# Mutations in an antibody Fv against L-rhamnose mutarotase

The target was L-rhamnose mutarotase from Paraburkholderia xenovorans: METIAFRMVLNPGMREEYERRHAQIWPELVDALHNAGVRDYRIFFDPDSHHLFAMLTRHNHHTMNELPQLDVMRKWWDYMADIMQTAADHTPLQQPLEPVFHLNSLS

The starting Fv, with its heavy (HC) and light (LC) chains each numbered sequentially, was: VH: QVQLVQSGAEVKKPGASVKVSCKASGYTFDDYPINWMRQAPGQGLEWMGWIRSSRGFATYADKFQGRVTFTLDTSISTAYMELSRLRSDDTAVYYCARSDAKKSDMQFDYWGQGTLVTVSS VL: DVVMTQSPLSLPVTLGQPASISCRSSQSVVFDDGNNLLHWYLQKPGQSPQLLIYLASNRASGVPDRFSGSGSGTDFTLKISRVEAEDVGVYYCMQAIVRQITFGQGTKLEIK

Here is the predicted structure of the unmutated complex.
């Protein structure tokens, strides 16, 4: 298992809509994420910058790099493109974040 | 062998609508979204939006939102662009071009020949 | 919107001499995979635009190796090592880093 983090950008005023759409996340998309090896996936919103900070755990042999080829992933990005910053093909703009500290669990 | 063939020139009056077709051949139509551009006489290129062949999902440039509609007829590998409430400054050559649905870069590797739309009273 | 600014807008060149066209974007065009989502097109007189360079530096199929692209981030250059008569036309840069695709104003290359 490994943990990654990245930052995305929400359009101004779209916090409630972002939350509403994820509260109604498509079951097929959830299945696609789990099948790719994604596990604990959390997204935090910073109201000052409008940044979305994502952190997820995934299997070391994950297939997240194949998600862009899935019809359901492309449809979700099309659906989300009006409320967040994306490339021209609607892929969300992401900035990978570098790990700087990990406090280990108690053993 | 990849070809995009557009419909012929049109002359329209202000307030009318125009529908331009773009027929694709030589490739799998559903794998390549169709982008629409225009070029006013003596001016540069302007992107109008694109349509994804799968389910006909379309996105539009902000300038044209509410006036332009993209549609598809996948049975004949044809894309359509309809521009309504025409004005004289809509006089331009309209181009279709394909991009690759499997890539994020939106490069336009093949273009139609262009369709001149003239709007005059 | 991302503004694409080309320089020069008019480029008279002596046949057989090099040519260089600049394209500057108002913000970075770097995608999360490190690629620059910037493309160059040539529109020859009376023709549709054609893809010349993609992802800043890759020549499209059939494009002669006298054409090269370079740059990253916000500043990009298209170079022709030796201009030929068939290179006459208008050159456009284009960004695809944001939802609204934009082109540069175009650079008209002509033989003097």
């Amino acid at each position: 298992m490994e943990t990654i983090a990245f930052r995305m950008v929400l359009n101004p005023g779209m916090r409630e809509e972002y939350e509403r759409r994820h509260a109604q996340i498509w079951p097929e998309l959830v299945d696609a994420l789990h099948n790719a090896g994604v596990r604990d996936y959390r997204i935090f919103f910073d109201p000052d910058s409008h940044h979305l900070f994502a952190m997820l755990t995934r299997h070391n042999h994950h297939t997240m790099n194949e998600l862009p080829q899935l019809d359901v992933m492309r449809k979700w990005w099309d659906y989300m493109a009006d409320i967040m910053q994306t490339a021209a093909d609607h892929t969300p703009l992401q900035q990978p974040l570098e790990p700087v500290f990990h406090l280990n669990s108690l053993s | 062998q990849v070809q995009l063939v557009q419909s012929g020139a049109e002359v329209k009056k202000p307030g009318a609508s125009v529908k331009v077709s773009c027929k694709a051949s030589g490739y799998t139509f559903d794998d390549y979204p169709i982008n629409w551009m225009r070029q006013a006489p003596g001016q540069g290129l302007e992107w109008m939006g694109w349509i994804r062949s799968s389910r006909g999902f379309a996105t539009y440039a902000d300038k044209f939102q509410g006036r332009v509609t993209f549609t598809l007829d996948t049975s004949i590998s044809t894309a359509y662009m309809e521009l309504s409430r025409l004005r004289s400054d809509d006089t331009a050559v309209y181009y279709c071009a394909r991009s690759d649905a499997k890539k994020s870069d939106m490069q336009f590797d093949y273009w139609g020949q262009g369709t001149l739309v003239t709007v005059s009273s | 919107d991302v503004v694409m600014t080309q320089s020069p807008l008019s480029l008279p060149v002596t046949l057989g001499q090099p040519a260089s066209i600049s394209c500057r974007s108002s913000q970075s065009v770097v995608f999360d995979d490190g690629n620059n989502l910037l493309h160059w097109y040539l529109q020859k007189p009376g023709q549709s635009p054609q893809l010349l360079i993609y992802l800043a530096s890759n020549r499209a199929s059939g494009v002669p190796d006298r054409f090269s692209g370079s740059g990253s981030g916000t500043d990009f250059t298209l170079k022709i090592s030796r201009v030929e008569a068939e290179d006459v036309g208008v050159y456009y840069c284009m960004q695809a880093i944001v939802r609204q695709i934009t082109f540069g104003q175009g650079t008209k290359l002509e033989i003097k």

Every structure and outcome here was computed, and none was confirmed by experiment.

## LC Asp32Asn

LC Asp32, in CDR-L1, rested against target Gln94. The Asp32Asn variant was predicted to be a far stronger binder than the start, and it became the incumbent, the design to beat. Asparagine hydrogen-bonded to the backbone of target Pro92 and Gln94 and packed against Leu93 and Gln94. The likely reason was that an amide can donate hydrogen bonds to backbone carbonyls, which a charged carboxylate cannot.

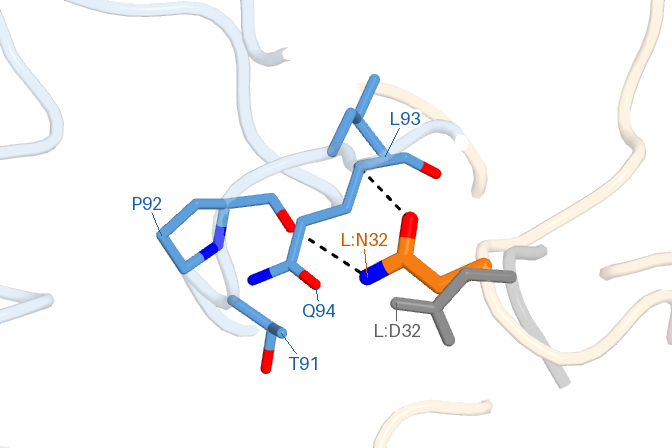
LC Asp32Asn beside target Thr91 to Gln94, with the old side chain gray, the new one orange and target residues blue. The close-ups each come from a single predicted structure, whose polar contacts are dashed; the text goes by what most predictions agree on, which may be fewer bonds.

## LC Val98Thr and Arg99Lys

In CDR-L3, Val98 paired backbone to backbone with target Ala88, while LC Arg99 touched target Ala81 and hydrogen-bonded to its backbone. Predicted binding for the Val98Thr, Arg99Lys variant seemed stronger than for the incumbent, and both mutations were carried forward. Threonine kept the backbone pairing. Lysine bonded to the backbone of target Ala81 and Met84 and lay against His90. Its ammonium group may have suited those carbonyls better, though neither mutation was tested alone.

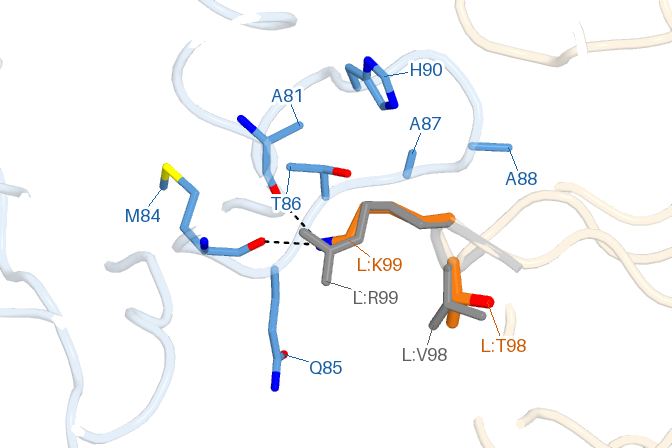
LC Val98Thr and Arg99Lys near target Ala81, Met84, Ala88 and His90.

## LC Thr98Met

LC Thr98 held target Ala88 through its backbone alone. When Thr98Met was introduced, predicted binding weakened, so threonine stayed. Methionine preserved that bond and reached target Leu93, and CDR-H2 gained contacts, but LC Lys99 came away from target His90. The longer side chain may have unsettled its loop, although the contacts did not clearly explain the loss.

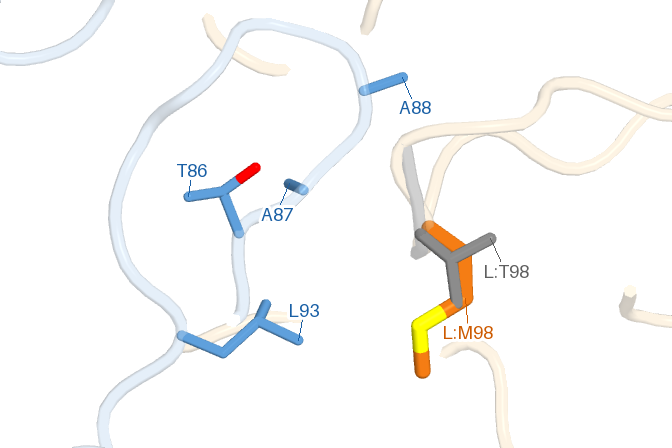
LC Thr98Met near target Ala88 and Leu93.

## HC Arg52Tyr with LC Thr98Tyr and Lys99Leu

HC Arg52, in CDR-H2, sat near target Arg74, formed a salt bridge with Asp78 and bonded to the Asp89 backbone. It became tyrosine, as did LC Thr98 beside target Ala88, while leucine replaced LC Lys99 at target Ala81, Met84 and His90. In predicted binding, the advantage went to the incumbent by a wide margin. The variant could not be placed reliably. Removing two positively charged hydrogen-bond donors was a plausible cause, as was the added bulk.

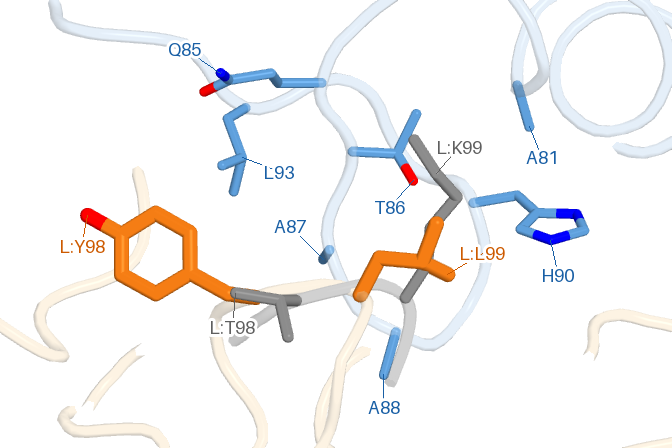
LC Lys99Leu and Thr98Tyr with target Ala81, Ala88, His90 and Leu93.

## HC Arg52Lys and Ser104Asp with LC Lys99Leu

HC Ser104, in CDR-H3, hydrogen-bonded to target Asp89 and Thr91, while HC Arg52 and LC Lys99 held the partners just described. With Arg52Lys, Ser104Asp and Lys99Leu in place, the binder was predicted to underperform the incumbent badly. No dependable pose emerged. An aspartate facing target Asp89 could have been repelled, and leucine's side chain could not donate hydrogen bonds, but the effects were inseparable.

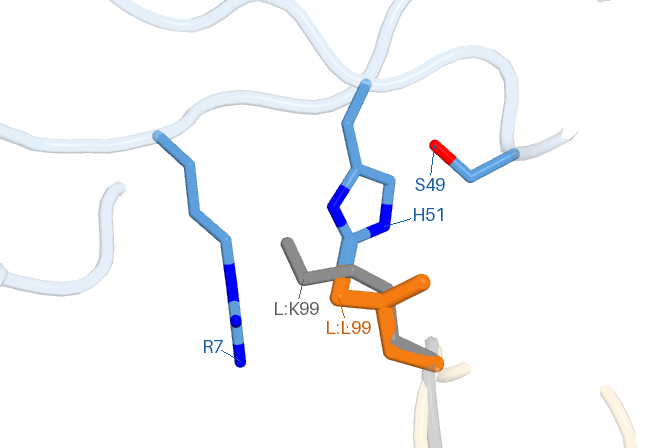
LC Lys99Leu, with the old binder laid onto the new pose, and target Arg7, Ser49 and His51.

## LC Phe31Ser, Asn32Ala and Thr98Leu

LC Phe31, in CDR-L1, covered target Ala87, Thr91 and Leu93, while LC Asn32 and Thr98 bonded to the backbone of that same target loop. Following Phe31Ser, Asn32Ala and Thr98Leu, the Fv was expected to bind far less tightly than the incumbent. Its position was too uncertain to assign contacts. Losing both the ring and the amide probably stripped away much of the light chain's grip.

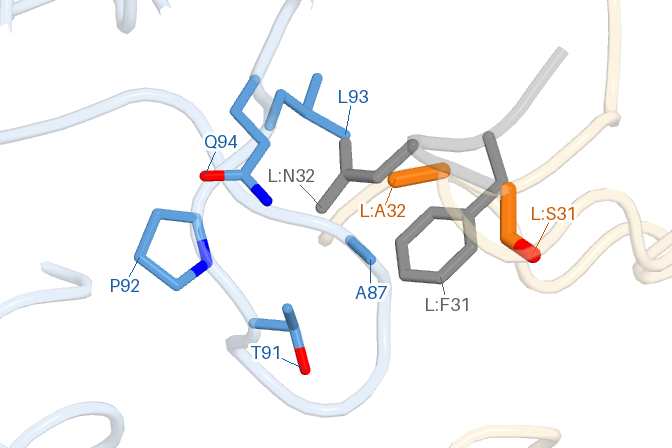
LC Asn32Ala and Phe31Ser with target Ala87 and Thr91 to Gln94.

## HC Arg55Asp

HC Arg55, in CDR-H2, formed salt bridges with target Asp71 and Asp78 and leaned on Lys75. The Arg55Asp variant was essentially no different from the incumbent in predicted binding and was not kept. Aspartate sat near the like charge of target Asp71, while HC Arg52 lost both its bond to target Asp89 and its unfavorable closeness to Arg74. The original bridges apparently contributed little overall.

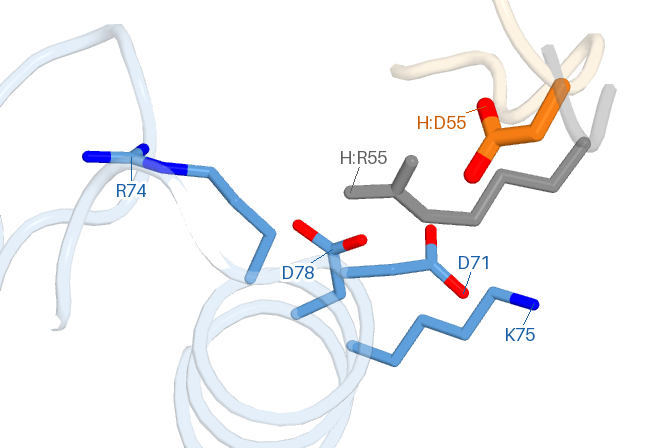
HC Arg55Asp near target Asp71, Arg74, Lys75 and Asp78.

## HC Pro33Tyr, Ser53Ala and Arg55Asp

The same charge reversal now came with Pro33Tyr in CDR-H1 and Ser53Ala in CDR-H2, where neither old residue had a steady target contact. Modelled binding seemed stronger than for the incumbent, and all three mutations were carried forward. Tyrosine packed against target Asp89, alanine made no lasting contact, and aspartate only grazed target Lys75. HC Arg52 again lost its bond to the target backbone. New packing or altered loop shape might have helped, but no single mutation could take the credit.

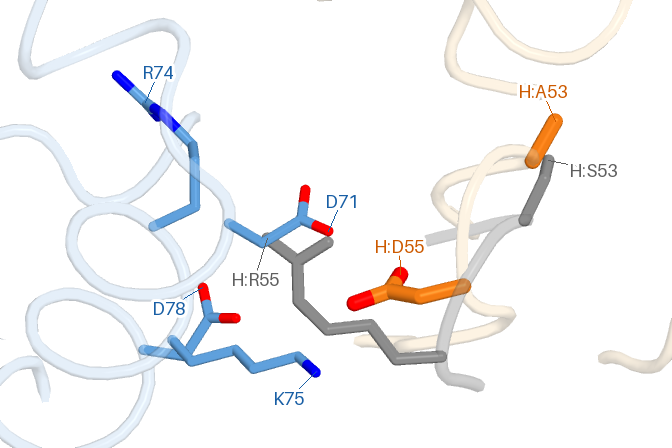
HC Arg55Asp and Ser53Ala with target Asp71, Arg74, Lys75 and Asp78.

## HC Lys102Ser

HC Lys102, in CDR-H3, lay against target Gln69 and bonded to it through its own backbone. Introducing Lys102Ser left predicted binding essentially unchanged, and the incumbent stood. Serine gave up the packing but kept the hydrogen bond, suggesting that the long side chain was dispensable.

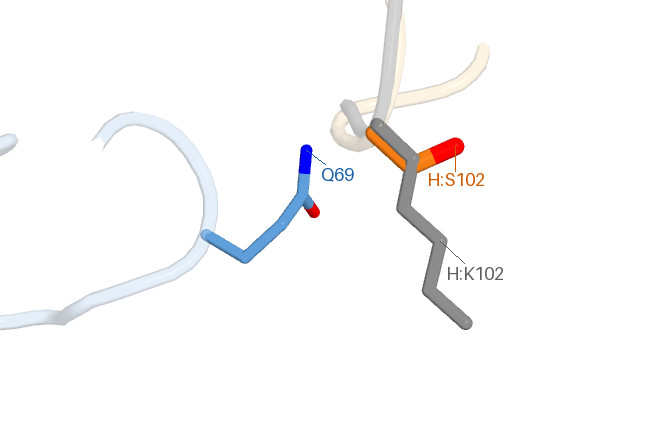
HC Lys102Ser beside target Gln69.

## HC Tyr33Lys

HC Tyr33 rested on target Asp89. Tyr33Lys against the incumbent was a tie in predicted binding, so tyrosine remained. Lysine scarcely reached that aspartate, and HC Met106 lost contact with target Ala88. The tie argued against any strict need for an aromatic ring here.

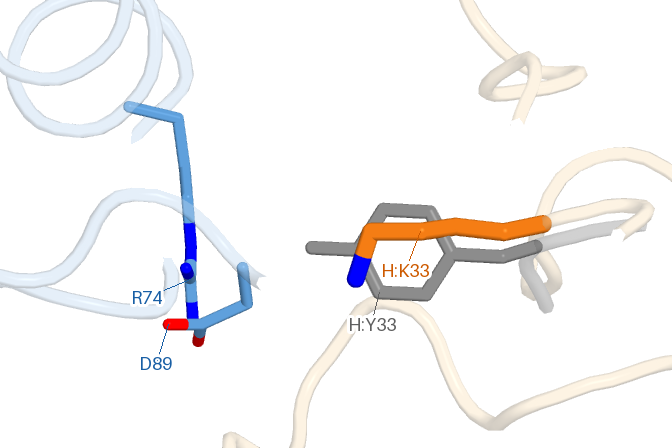
HC Tyr33Lys near target Arg74 and Asp89.

## LC Phe31His, Lys99Asn and Ile101Gly

LC Ile101, in CDR-L3, touched target Ala88, LC Phe31 covered target Ala87, Thr91 and Leu93, and LC Lys99 engaged target Ala81, Met84 and His90. With Phe31His, Lys99Asn and Ile101Gly in place, the binder fell far short of the incumbent in predicted binding. There was no trustworthy arrangement to inspect. Together, the mutations probably removed too much nonpolar surface and too much reach.

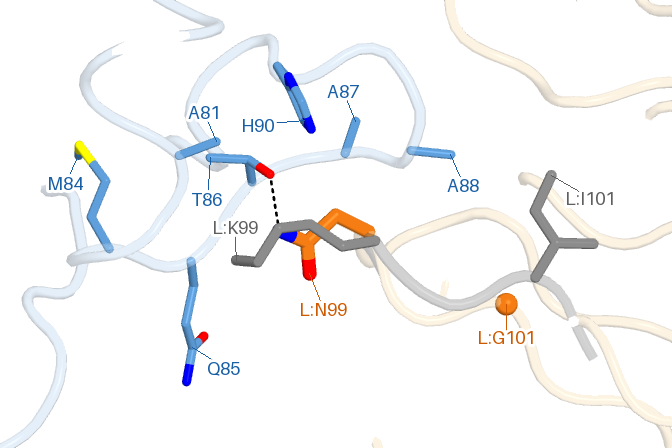
LC Lys99Asn and Ile101Gly with target Ala81, Met84, Ala88 and His90.

## HC Ser104Leu with LC Lys99Arg

HC Ser104 bonded to target Asp89 and Thr91, and LC Lys99 to the backbone of target Ala81 and Met84. Following Ser104Leu and Lys99Arg, the Fv was expected to bind less tightly than the incumbent. Leucine lost serine's bonds and touched target Pro68 instead. Arginine exchanged the bond to target Met84 for a backbone pairing with Thr86. The missing hydroxyl was a reasonable suspect, though either mutation could have contributed.

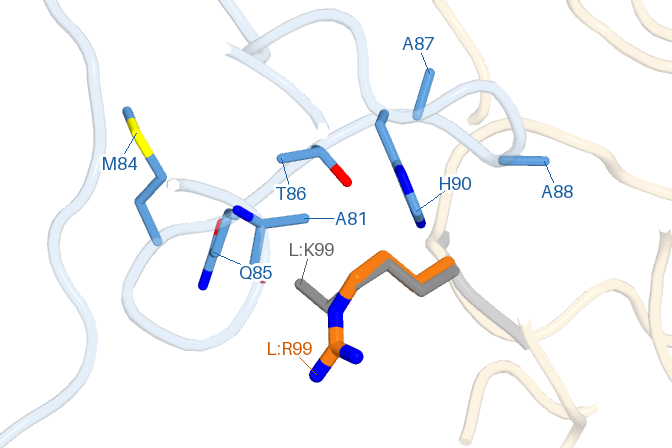
LC Lys99Arg near target Ala81, Met84, Thr86 and His90.

## HC Met106His

HC Met106, in CDR-H3, sat against target Ala88. The Met106His variant was predicted to be a weaker binder than the incumbent. Histidine touched both target Ala88 and Asp89, and contacts with target Arg74 appeared elsewhere. However, HC Thr59 left target His90, and HC Asp55 approached the like charge of target Asp78. A rigid, polar ring perhaps fitted less comfortably than flexible methionine.

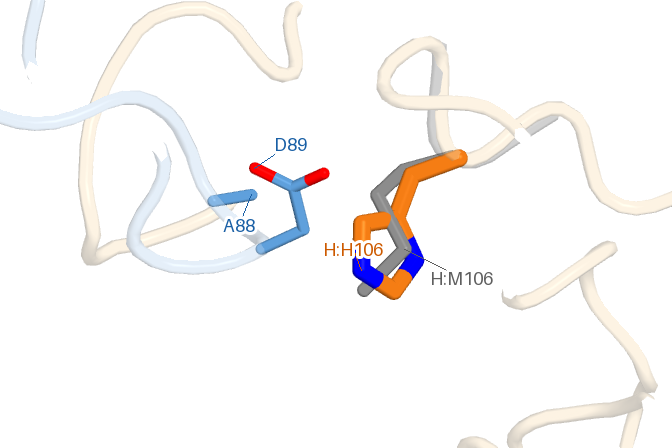
HC Met106His beside target Ala88 and Asp89.

## HC Phe57Val and Ser104Pro with LC Val29Leu

HC Phe57, in CDR-H2, spanned target Asp78 and His90, HC Ser104 held target Asp89 and Thr91, and LC Val29, in CDR-L1, had no stable target partner. With valine, proline and leucine there, respectively, computed binding seemed weaker than for the incumbent. Valine only brushed target Lys75 and Asp78, proline hardly met Asp89, and leucine stayed off the interface. Lost aromatic packing and lost hydrogen bonds were both plausible causes.

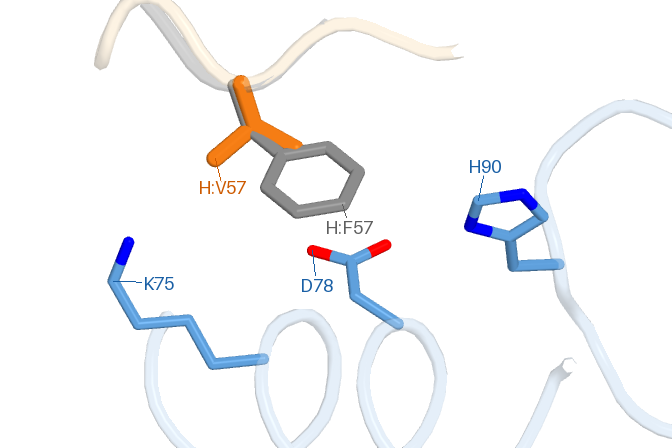
HC Phe57Val near target Lys75, Asp78 and His90.

## HC Arg52Lys with LC Phe31His

HC Arg52 bridged to target Asp78, and LC Phe31 lay across target Ala87, Thr91 and Leu93. When Arg52Lys and Phe31His were introduced into the incumbent, predicted binding weakened. Lysine kept the salt bridge, although HC Tyr33 and Trp50 came off target Asp89. Histidine traded its predecessor's packing for a hydrogen bond to target Thr91. That may have been a poor exchange on a largely nonpolar patch, but the lysine could also have mattered.

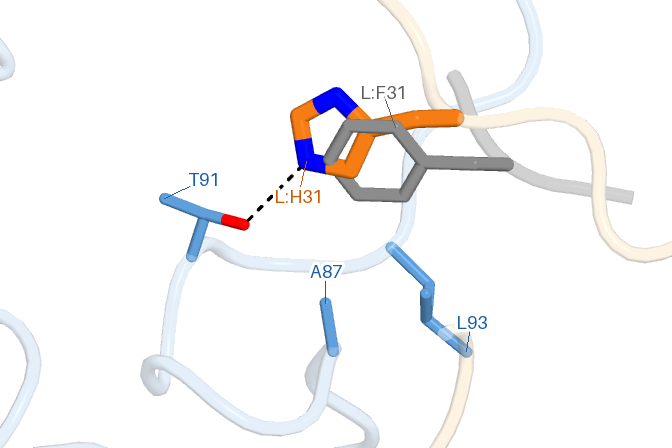
LC Phe31His near target Ala87, Thr91 and Leu93.

## HC Arg52Lys and Thr59His with LC Ile97Tyr

Here lysine again replaced HC Arg52 opposite target Asp78, histidine replaced CDR-H2's Thr59 on target His90, and tyrosine replaced CDR-L3's Ile97 on target Leu93. The predicted binding advantage went to the incumbent. All three new residues kept their partners, so their own contacts did not explain the result. Elsewhere, HC Asp55 neared target Asp71 and Asp78, and HC Lys102 lost its bond to target Gln69.

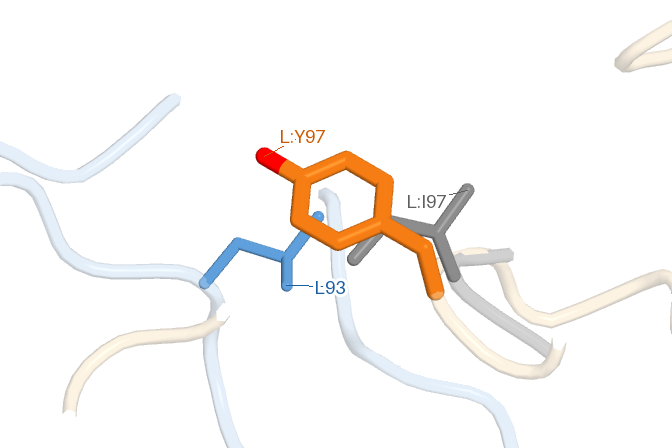
LC Ile97Tyr beside target Leu93.

## HC Thr59Leu with LC Ile101Tyr

HC Thr59 and LC Ile101 touched target His90 and Ala88, respectively. With Thr59Leu and Ile101Tyr in place, the binder was predicted to underperform the incumbent severely. No convincing complex was obtained. Tyrosine may have crowded the space around target Ala88, though a cost from leucine could not be excluded.

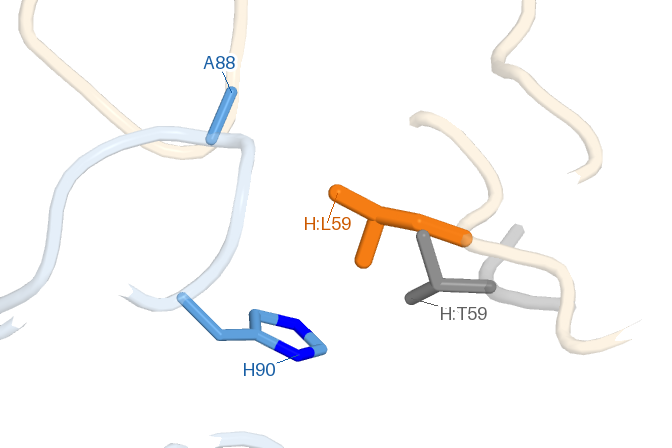
HC Thr59Leu with target Ala88 and His90.

## HC Thr59Tyr

HC Thr59, against target His90, was also mutated alone. Following Thr59Tyr, the Fv was expected to bind about as tightly as the incumbent, which was retained. Tyrosine kept the contact with target His90 while HC Phe57 lost its own, so one ring may simply have stood in for another.

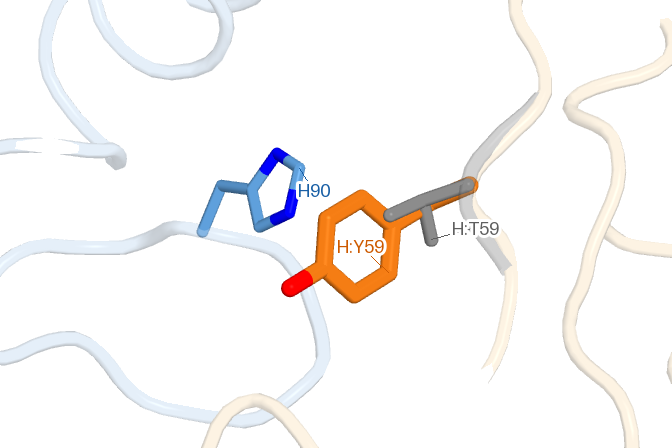
HC Thr59Tyr beside target His90.

## The combined mutations and what the target wanted

The best design carried LC Asp32Asn, Val98Thr and Arg99Lys with HC Pro33Tyr, Ser53Ala and Arg55Asp. It was predicted to bind far better than the start, through a confidently modelled interface.

Its sequence was: VH: QVQLVQSGAEVKKPGASVKVSCKASGYTFDDYYINWMRQAPGQGLEWMGWIRASDGFATYADKFQGRVTFTLDTSISTAYMELSRLRSDDTAVYYCARSDAKKSDMQFDYWGQGTLVTVSS VL: DVVMTQSPLSLPVTLGQPASISCRSSQSVVFNDGNNLLHWYLQKPGQSPQLLIYLASNRASGVPDRFSGSGSGTDFTLKISRVEAEDVGVYYCMQAITKQITFGQGTKLEIK

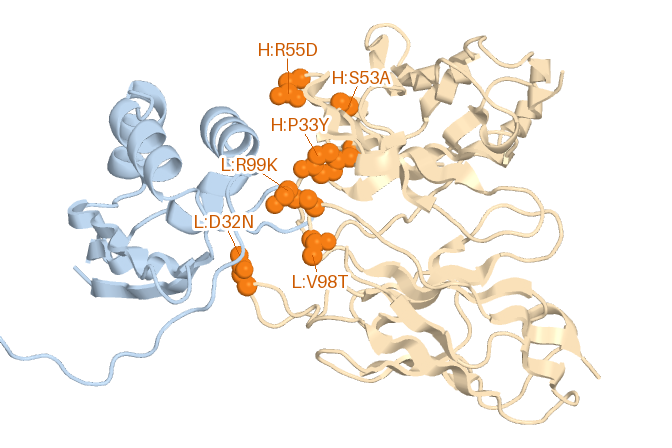
The whole final complex, with the target pale blue, the binder pale orange and side chains that differ from the start as orange spheres.

So what did this target want? The predictions favored hydrogen bonds to the backbone in and around its Met84 to Gln94 loop. The clearest case was a neutral amide at LC 32, and lysine was the preferred donor at LC 99. Target Ala88 sat at the center, bonded by HC Trp50 and the backbone of LC Ala96 and Thr98, and flanked by nonpolar LC Ile101 and HC Met106.

Around that center, the predictions favored phenylalanine at LC 31 and HC 57, a small hydroxyl at HC 104, and arginine at HC 52 opposite target Asp78, although those preferences, like the one at LC 99, rested on combined mutations. HC 33, 55, 59 and 102 each tolerated a very different side chain.

The predictions argued against a carboxylate at LC 32, methionine at LC 98 and histidine at HC 106. The largest predicted losses came from combinations that stripped several contacts at once or sharply changed the size of LC 101.